# A minibinder against a DUF5615 protein

The target is a DUF5615 domain-containing protein from Acidobacteriota.

Target sequence: MRVFLDACIDPRVSEAFSDHEVRTAVELGWQRLKDNALVALLQDQFDVLVTADQGFEHQQNLKTLRFGLLILHVQRNKVEFYRPLFGQMQAAVAQVKPGEVIHIYGTSGAPGIMRRA

Starting binder: SEEARRFIDRLEYLMLIAIEEGMFDNPKMMKPMIDVFASVFKRIEKYLAKRDPKKAEKVKKKREELFKAMEKGDEKKAQKVVEEIVKILQ

This is the structural model for those sequences.
């Protein structure tokens, strides 16, 4: 899977996807792209967009997306809040379909909750 | 054709993004943008190869010119080459 990590996520989260092709917005210099421009560039280039932007699901026409969307919900944007969720992130990336959204919710010291939308 | 119009709209929008985001002045941003264009041209050339192989070859040569201009950060040349490709597709 070709995985794109949005700029709002700690780039060390890429460690969760070692079996995949991972790119970050920061490494491509795309961190300032507006959402519509970013979506236009991701089409056919990536299979999954990983973001923490909860509004993304509601602002985009999901039916037009050729990639899946993984939305992460954590208390702080630091890798230690994502690491307990790495297993769930790996499972979600393996199964998410184009135009589909999977939410992963983290809480301090507890296993995350994965919700398909 | 509807397919040719969709390709034209896609190419023009991608070029607009590259210009507005300053990618011609930023090789780091431009390098992955070339991969985005390459994906689109793969579909265009496949579509044309079935219908008009001579057009497919013309588009291939113009794509090579476009990528050289993008690699050099030559915005004016790149924009002109996209306009030429659009005319071929019309």
């Amino acid at each position: 899977m070709r995985v794109f990590l949005d700029a709002c996520i700690d780039p060390r989260v890429s460690e969760a996807f070692s079996d995949h092709e991972v790119r970050t917005a920061v490494e491509l210099g795309w961190q300032r792209l507006k959402d519509n421009a970013l979506v236009a560039l991701l089409q056919d280039q990536f299979d999954v967009l990983v973001t923490a932007d909860q509004g993304f699901e509601h602002q985009q026409n999901l039916k037009t997306l050729r990639f899946g969307l993984l939305i992460l919900h954590v208390q702080r944007n630091k890798v230690e809040f994502y690491r307990p969720l790495f297993g769930q992130m790996q499972a979600a990336v393996a199964q998410v379909k184009p135009g589909e959204v999977i939410h992963i919710y983290g809480t301090s010291g507890a296993p995350g909750i994965m919700r398909r939308a | 054709s509807e397919e040719a119009r969709r390709f034209i709209d896609r190419l023009e929008y991608l070029m607009l993004i590259a210009i507005e985001e300053g990618m011609f002045d930023n090789p780091k941003m431009m390098k992955p943008m070339i991969d985005v264009f390459a994906s689109v041209f793969k579909r265009i050339e496949k579509y044309l190869a079935k219908r008009d192989p001579k057009k497919a070859e013309k588009v291939k040569k113009k794509r090579e010119e476009l990528f050289k201009a993008m690699e050099k950060g030559d915005e004016k040349k790149a924009q002109k080459v996209v306009e030429e490709i659009v005319k071929i597709l019309q």

Nothing here is measured in a lab: structures and outcomes alike are computed predictions.

## Helix 1 and its neighbours

With R10I, L14M and E21Q in place, the binder is predicted to bind far worse than the starting design. Originally, binder R10 hydrogen-bonds to the backbone of target A40, L14 grazes target L41, and E21 rests against target L33. The mutant cannot be placed reliably, and no single mutation can be blamed.

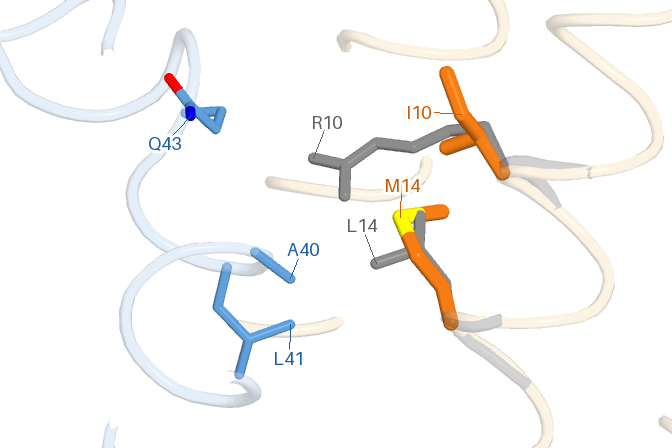
R10I and L14M laid onto the earlier pose, with old side chains gray, new ones orange, and target A40, L41 and Q43 blue. Throughout, dashed lines are the polar contacts of just the one model drawn; the discussion ignores those that don't recur across predictions.

The R10V mutant, as modelled, engages the target far less strongly than the starting design and finds no dependable position. Valine's side chain cannot hydrogen-bond to target A40, which suggests that arginine's reach and charged, hydrogen-donating tip matter here.

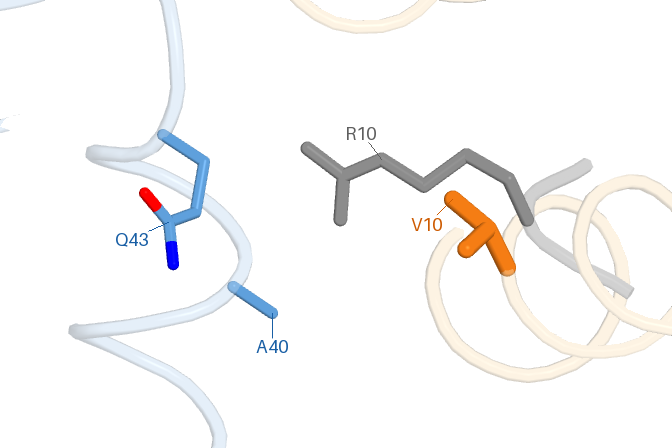
R10V beside target A40 and Q43.

According to the prediction, L14E with M29E sharply decreases binding, leaving the pose uncertain. Binder M29 normally lies against target G29 and W30, and L14 near target L41. Carboxylates probably suit these nonpolar surroundings poorly.

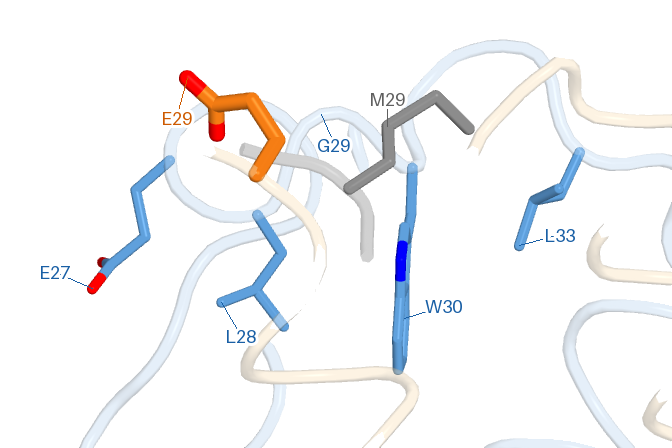
M29E on the earlier pose, near target G29, W30 and L33.

Together, R10F, L14W and M23W push predicted binding steeply downward, and no convincing complex forms. Phenylalanine cannot replace arginine's hydrogen bond. The tryptophans may also crowd the interface, where binder L14 only brushes target L41, and loop residue M23 skims target W30, L33 and L41.

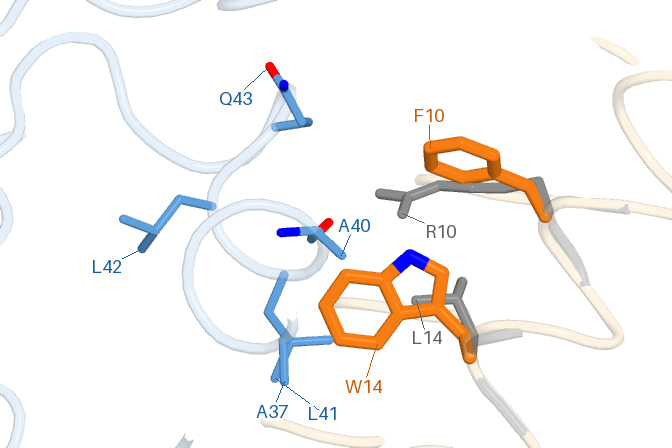
L14W and R10F on the earlier pose, near target A40, L41 and Q43.

Under L14K, E21Y and V36A, the interface is expected to become much weaker. The original side chains meet target L41 (lightly), L33 and Q45, respectively. Added charge, added bulk or lost packing could each matter, but without a trustworthy pose the contacts cannot say which.

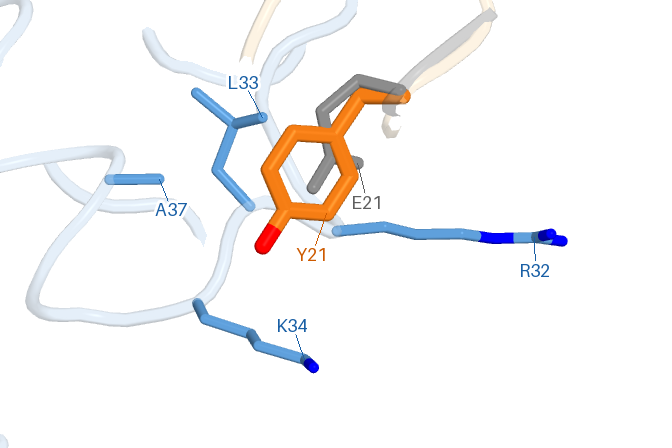
E21Y on the earlier pose, near target L33, K34 and A37.

## Helix 2 and the polar contacts

With K28T and P32Y, the binder is predicted to bind worse than the best design so far, still the starting one. Binder K28 hydrogen-bonds to the backbone of target V26 and runs along target E27, L28 and G29; the shorter threonine keeps only the L28 contact. Y32 meets target L28 and W30 as proline does, so losing lysine is the likelier cause, though unproven.

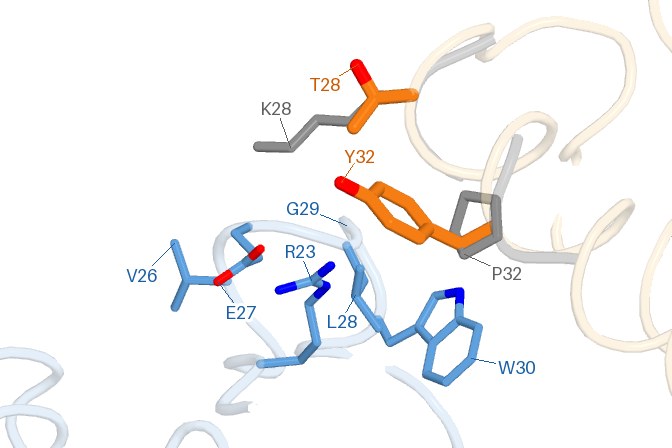
K28T and P32Y beside target V26, E27, L28, G29 and W30.

The S39T mutant is computed to engage the target about as strongly as the best design so far, and is not kept. Both side chains hydrogen-bond to target Q45 through a hydroxyl, and the extra methyl apparently adds little.

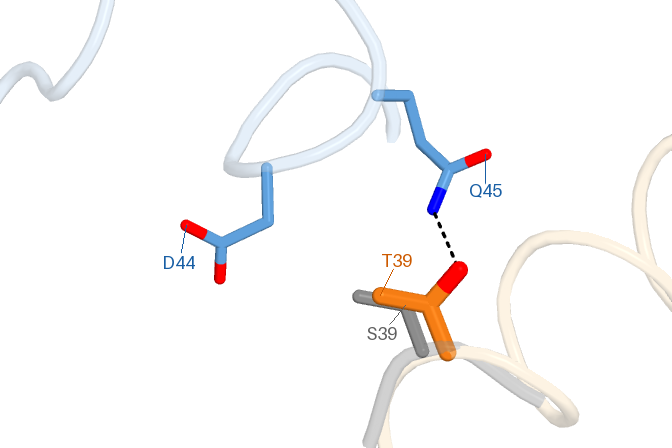
S39T beside target D44 and Q45.

In the model, combining R10K, L14E and R43Q greatly decreases binding and leaves the placement unresolved. Lysine keeps the charge at position 10 but lacks arginine's hydrogen-bonding geometry. Glutamine cannot reproduce binder R43's salt bridge with target D44, and E14 would bring charge near target L41. Any of these could contribute.

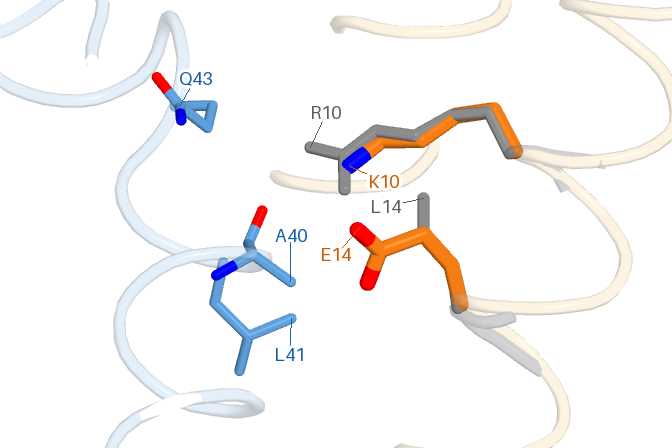
R10K and L14E on the earlier pose, near target A40, L41 and Q43.

## The patch around target A37 and L41

Pairing I17V with M33L pushes predicted binding downward. Binder I17 covers target A37 and L41, whereas valine, one carbon smaller, keeps only A37. M33 also rests on target L41, but leucine merely skims it and target W30. Binder M23 gains contact with target L33, apparently too little to offset the thinner packing.

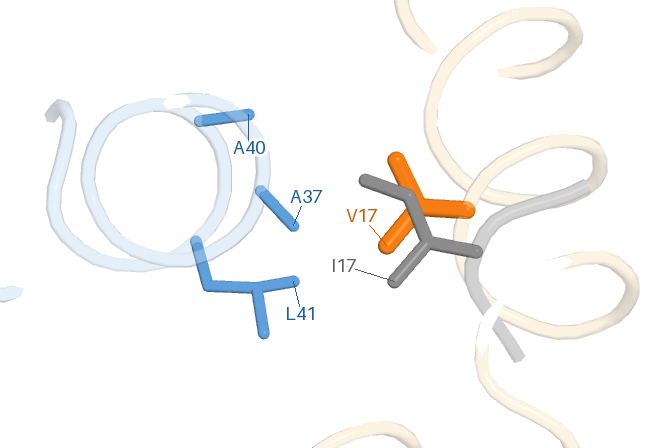
I17V beside target A37, A40 and L41.

Under Y13I, I17D and M29L, the modelled interface becomes far weaker, with no reliable arrangement. The mutations remove the ring lying on target A40, reshape the side chain against target G29 and W30, and put a charge opposite target A37 and L41. Burying aspartate is plausibly costly, though it is not tested alone.

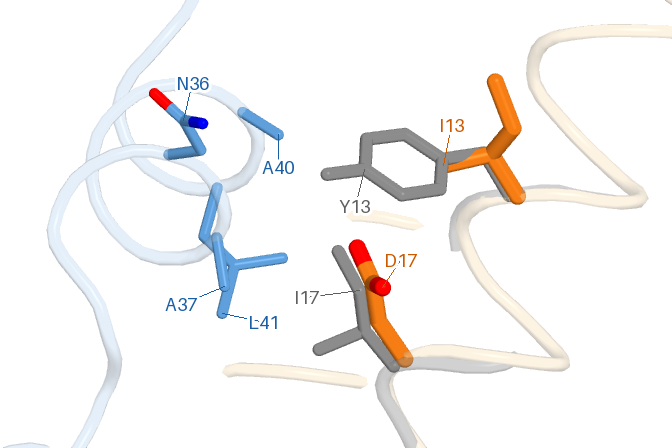
I17D and Y13I on the earlier pose, near target A37, A40 and L41.

With I17A and E21P in place, predicted binding is far worse and the pose is again uncertain. Alanine is probably too small to span target A37 and L41. Proline, replacing the glutamate against target L33, may also distort the end of helix 1.

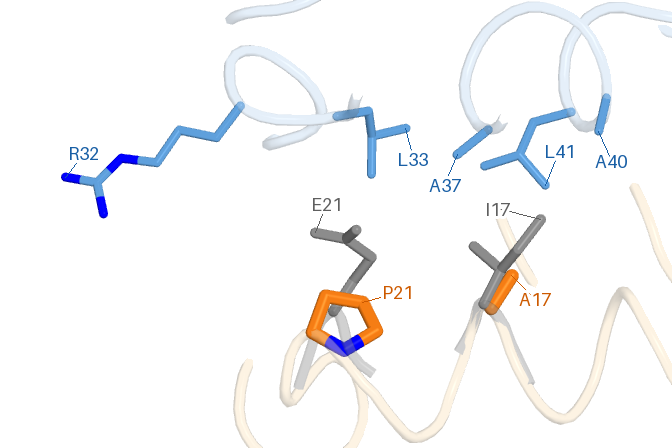
I17A and E21P on the earlier pose, near target L33, A37 and L41.

## The surface around target W30

The mutant carrying P32G and D35E is predicted to engage the target more strongly than the best design so far, and both mutations are carried forward. Glycine gives up most of proline's contact with target L28 and W30. Binder D35 only brushes target Q45, while the longer glutamate reaches target R23 and forms a salt bridge. That bridge is a tempting explanation, but glycine's share cannot be separated.

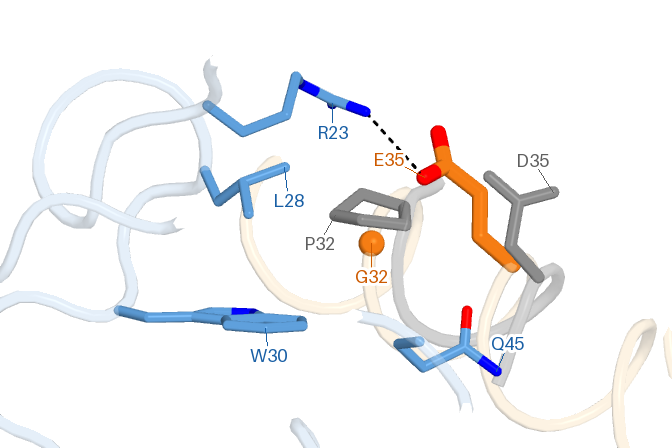
P32G and D35E beside target R23, L28, W30 and Q45.

According to the model, adding Y13Q, M33L and R43K increases binding, and all three are kept. The contacts do not readily explain this: packing against target A40 and L41 loosens, and the salt bridge to target D44 fades to a slight touch. Binder M23 gains contact with target L33, but it also does so in the weaker I17V and M33L mutant.

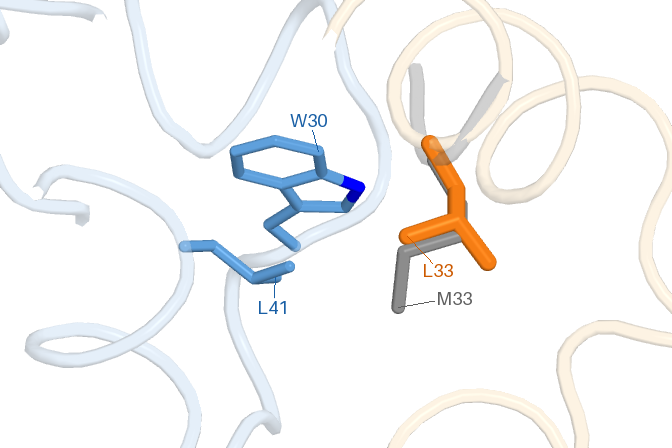
M33L beside target W30 and L41.

On that background, M23F pushes predicted binding upward and joins the best design so far. Methionine in this loop leans on target L33, while phenylalanine covers both L33 and W30. Binder M29 loses its contact with target L33, but the ring's broad, rigid face seems to more than compensate.

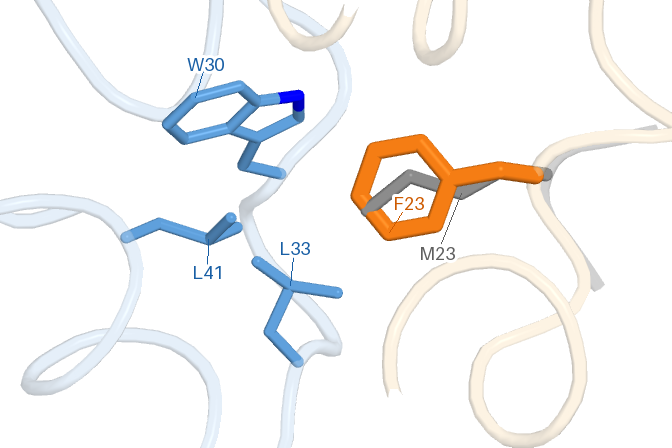
M23F beside target W30, L33 and L41.

## Contacts with the target backbone

Under L14Q and K28R, the interface is expected to become far weaker. Q14 packs closer to target L41 and adds hydrogen bonds to target Q45 and the backbone of A40 and Q43. R28 retains the bond to target V26 but leaves target E27 and L28.

Meanwhile, binder R10 trades its backbone bonds, by now to both target A40 and Q43, for a salt bridge with target D44. Binder E21 loses its bond to the backbone of target K34, and binder R6 meets the like-charged target R66. The new contacts seem to come at the expense of better ones.

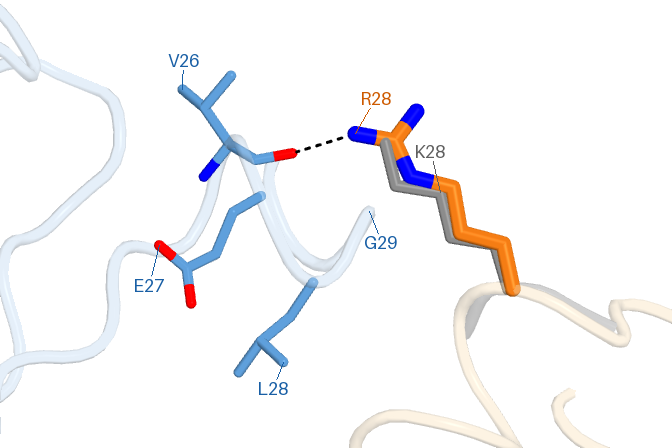
K28R beside target V26, E27, L28 and G29.

With R10Y and E21K, the binder is predicted to bind far worse. Tyrosine preserves the backbone bonds to target A40 and Q43, so those alone are insufficient. K21 still meets target L33 but loses glutamate's contacts with target K34 and A37, including the backbone bond. Binder I17 also leaves target L41, while Q13 settles onto target A40. Reversing the charge beside target K34 is a reasonable suspect, though not isolated.

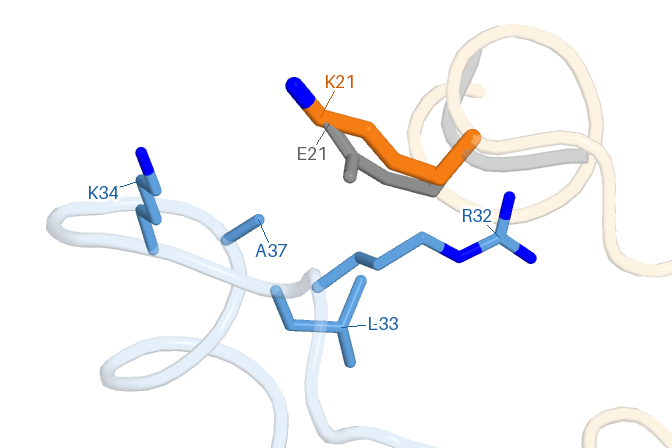
E21K beside target R32, L33, K34 and A37.

The R10W, Q13R and M29F mutant, as modelled, engages the target far less strongly than the best design so far and has no credible pose. Bulky rings replace both R10 and the flexible M29, which fits against target G29 and W30 and makes a backbone hydrogen bond with the latter. R13 adds charge near target A40. Their separate effects are unknown.

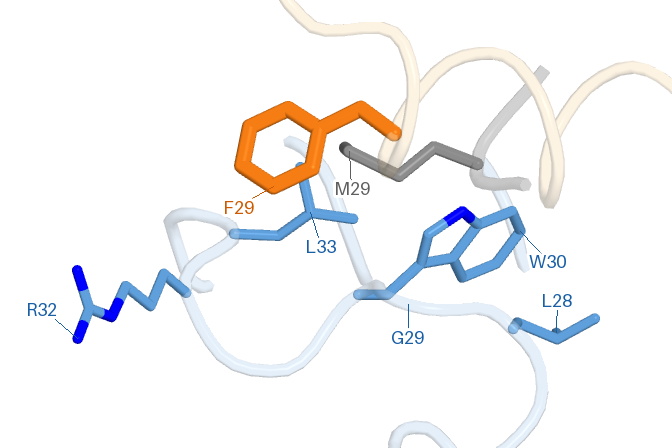
M29F on the earlier pose, near target G29, W30 and L33.

## The whole interface

The best design overall carries Y13Q, M23F, P32G, M33L, D35E and R43K. It is predicted to bind far better than the start, with a confidently modelled interface in which binder K43 does form a salt bridge with target D44.

Final binder: SEEARRFIDRLEQLMLIAIEEGFFDNPKMMKGLIEVFASVFKKIEKYLAKRDPKKAEKVKKKREELFKAMEKGDEKKAQKVVEEIVKILQ

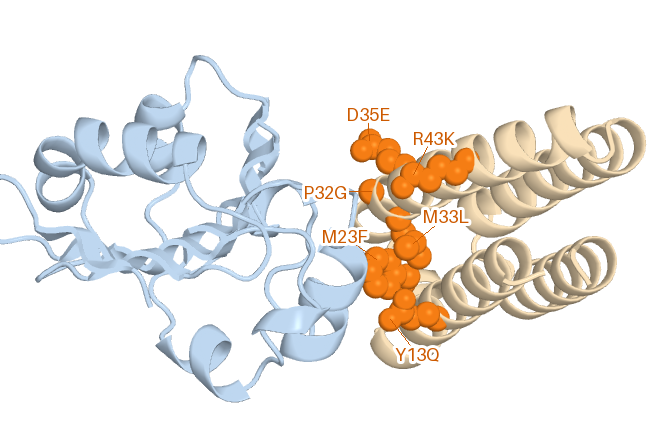
The final complex, with the target pale blue, the binder pale orange and the mutated side chains as orange spheres.

The predictions favor a nonpolar centre: binder I17 over target A37 and L41, an aromatic ring at position 23 against target W30 and L33, and M29 beside target G29 and W30. Around it, they favor long polar side chains that reach the target's backbone: binder R10 to target A40 and Q43, E21 to target K34, and K28 to target V26. Along helix 2, they favor glutamate at 35 for target R23 and a positive charge at 43 for target D44, with V36 and a small hydroxyl side chain at 39 meeting target Q45.

The preferences for R10 and F23 rest on single mutations; the others are inferred from combinations and contacts. The predictions argue against replacing R10, K28 or E21, and against shrinking or charging I17. Every mutant altering L14 or M29 also fares badly, though always alongside other mutations.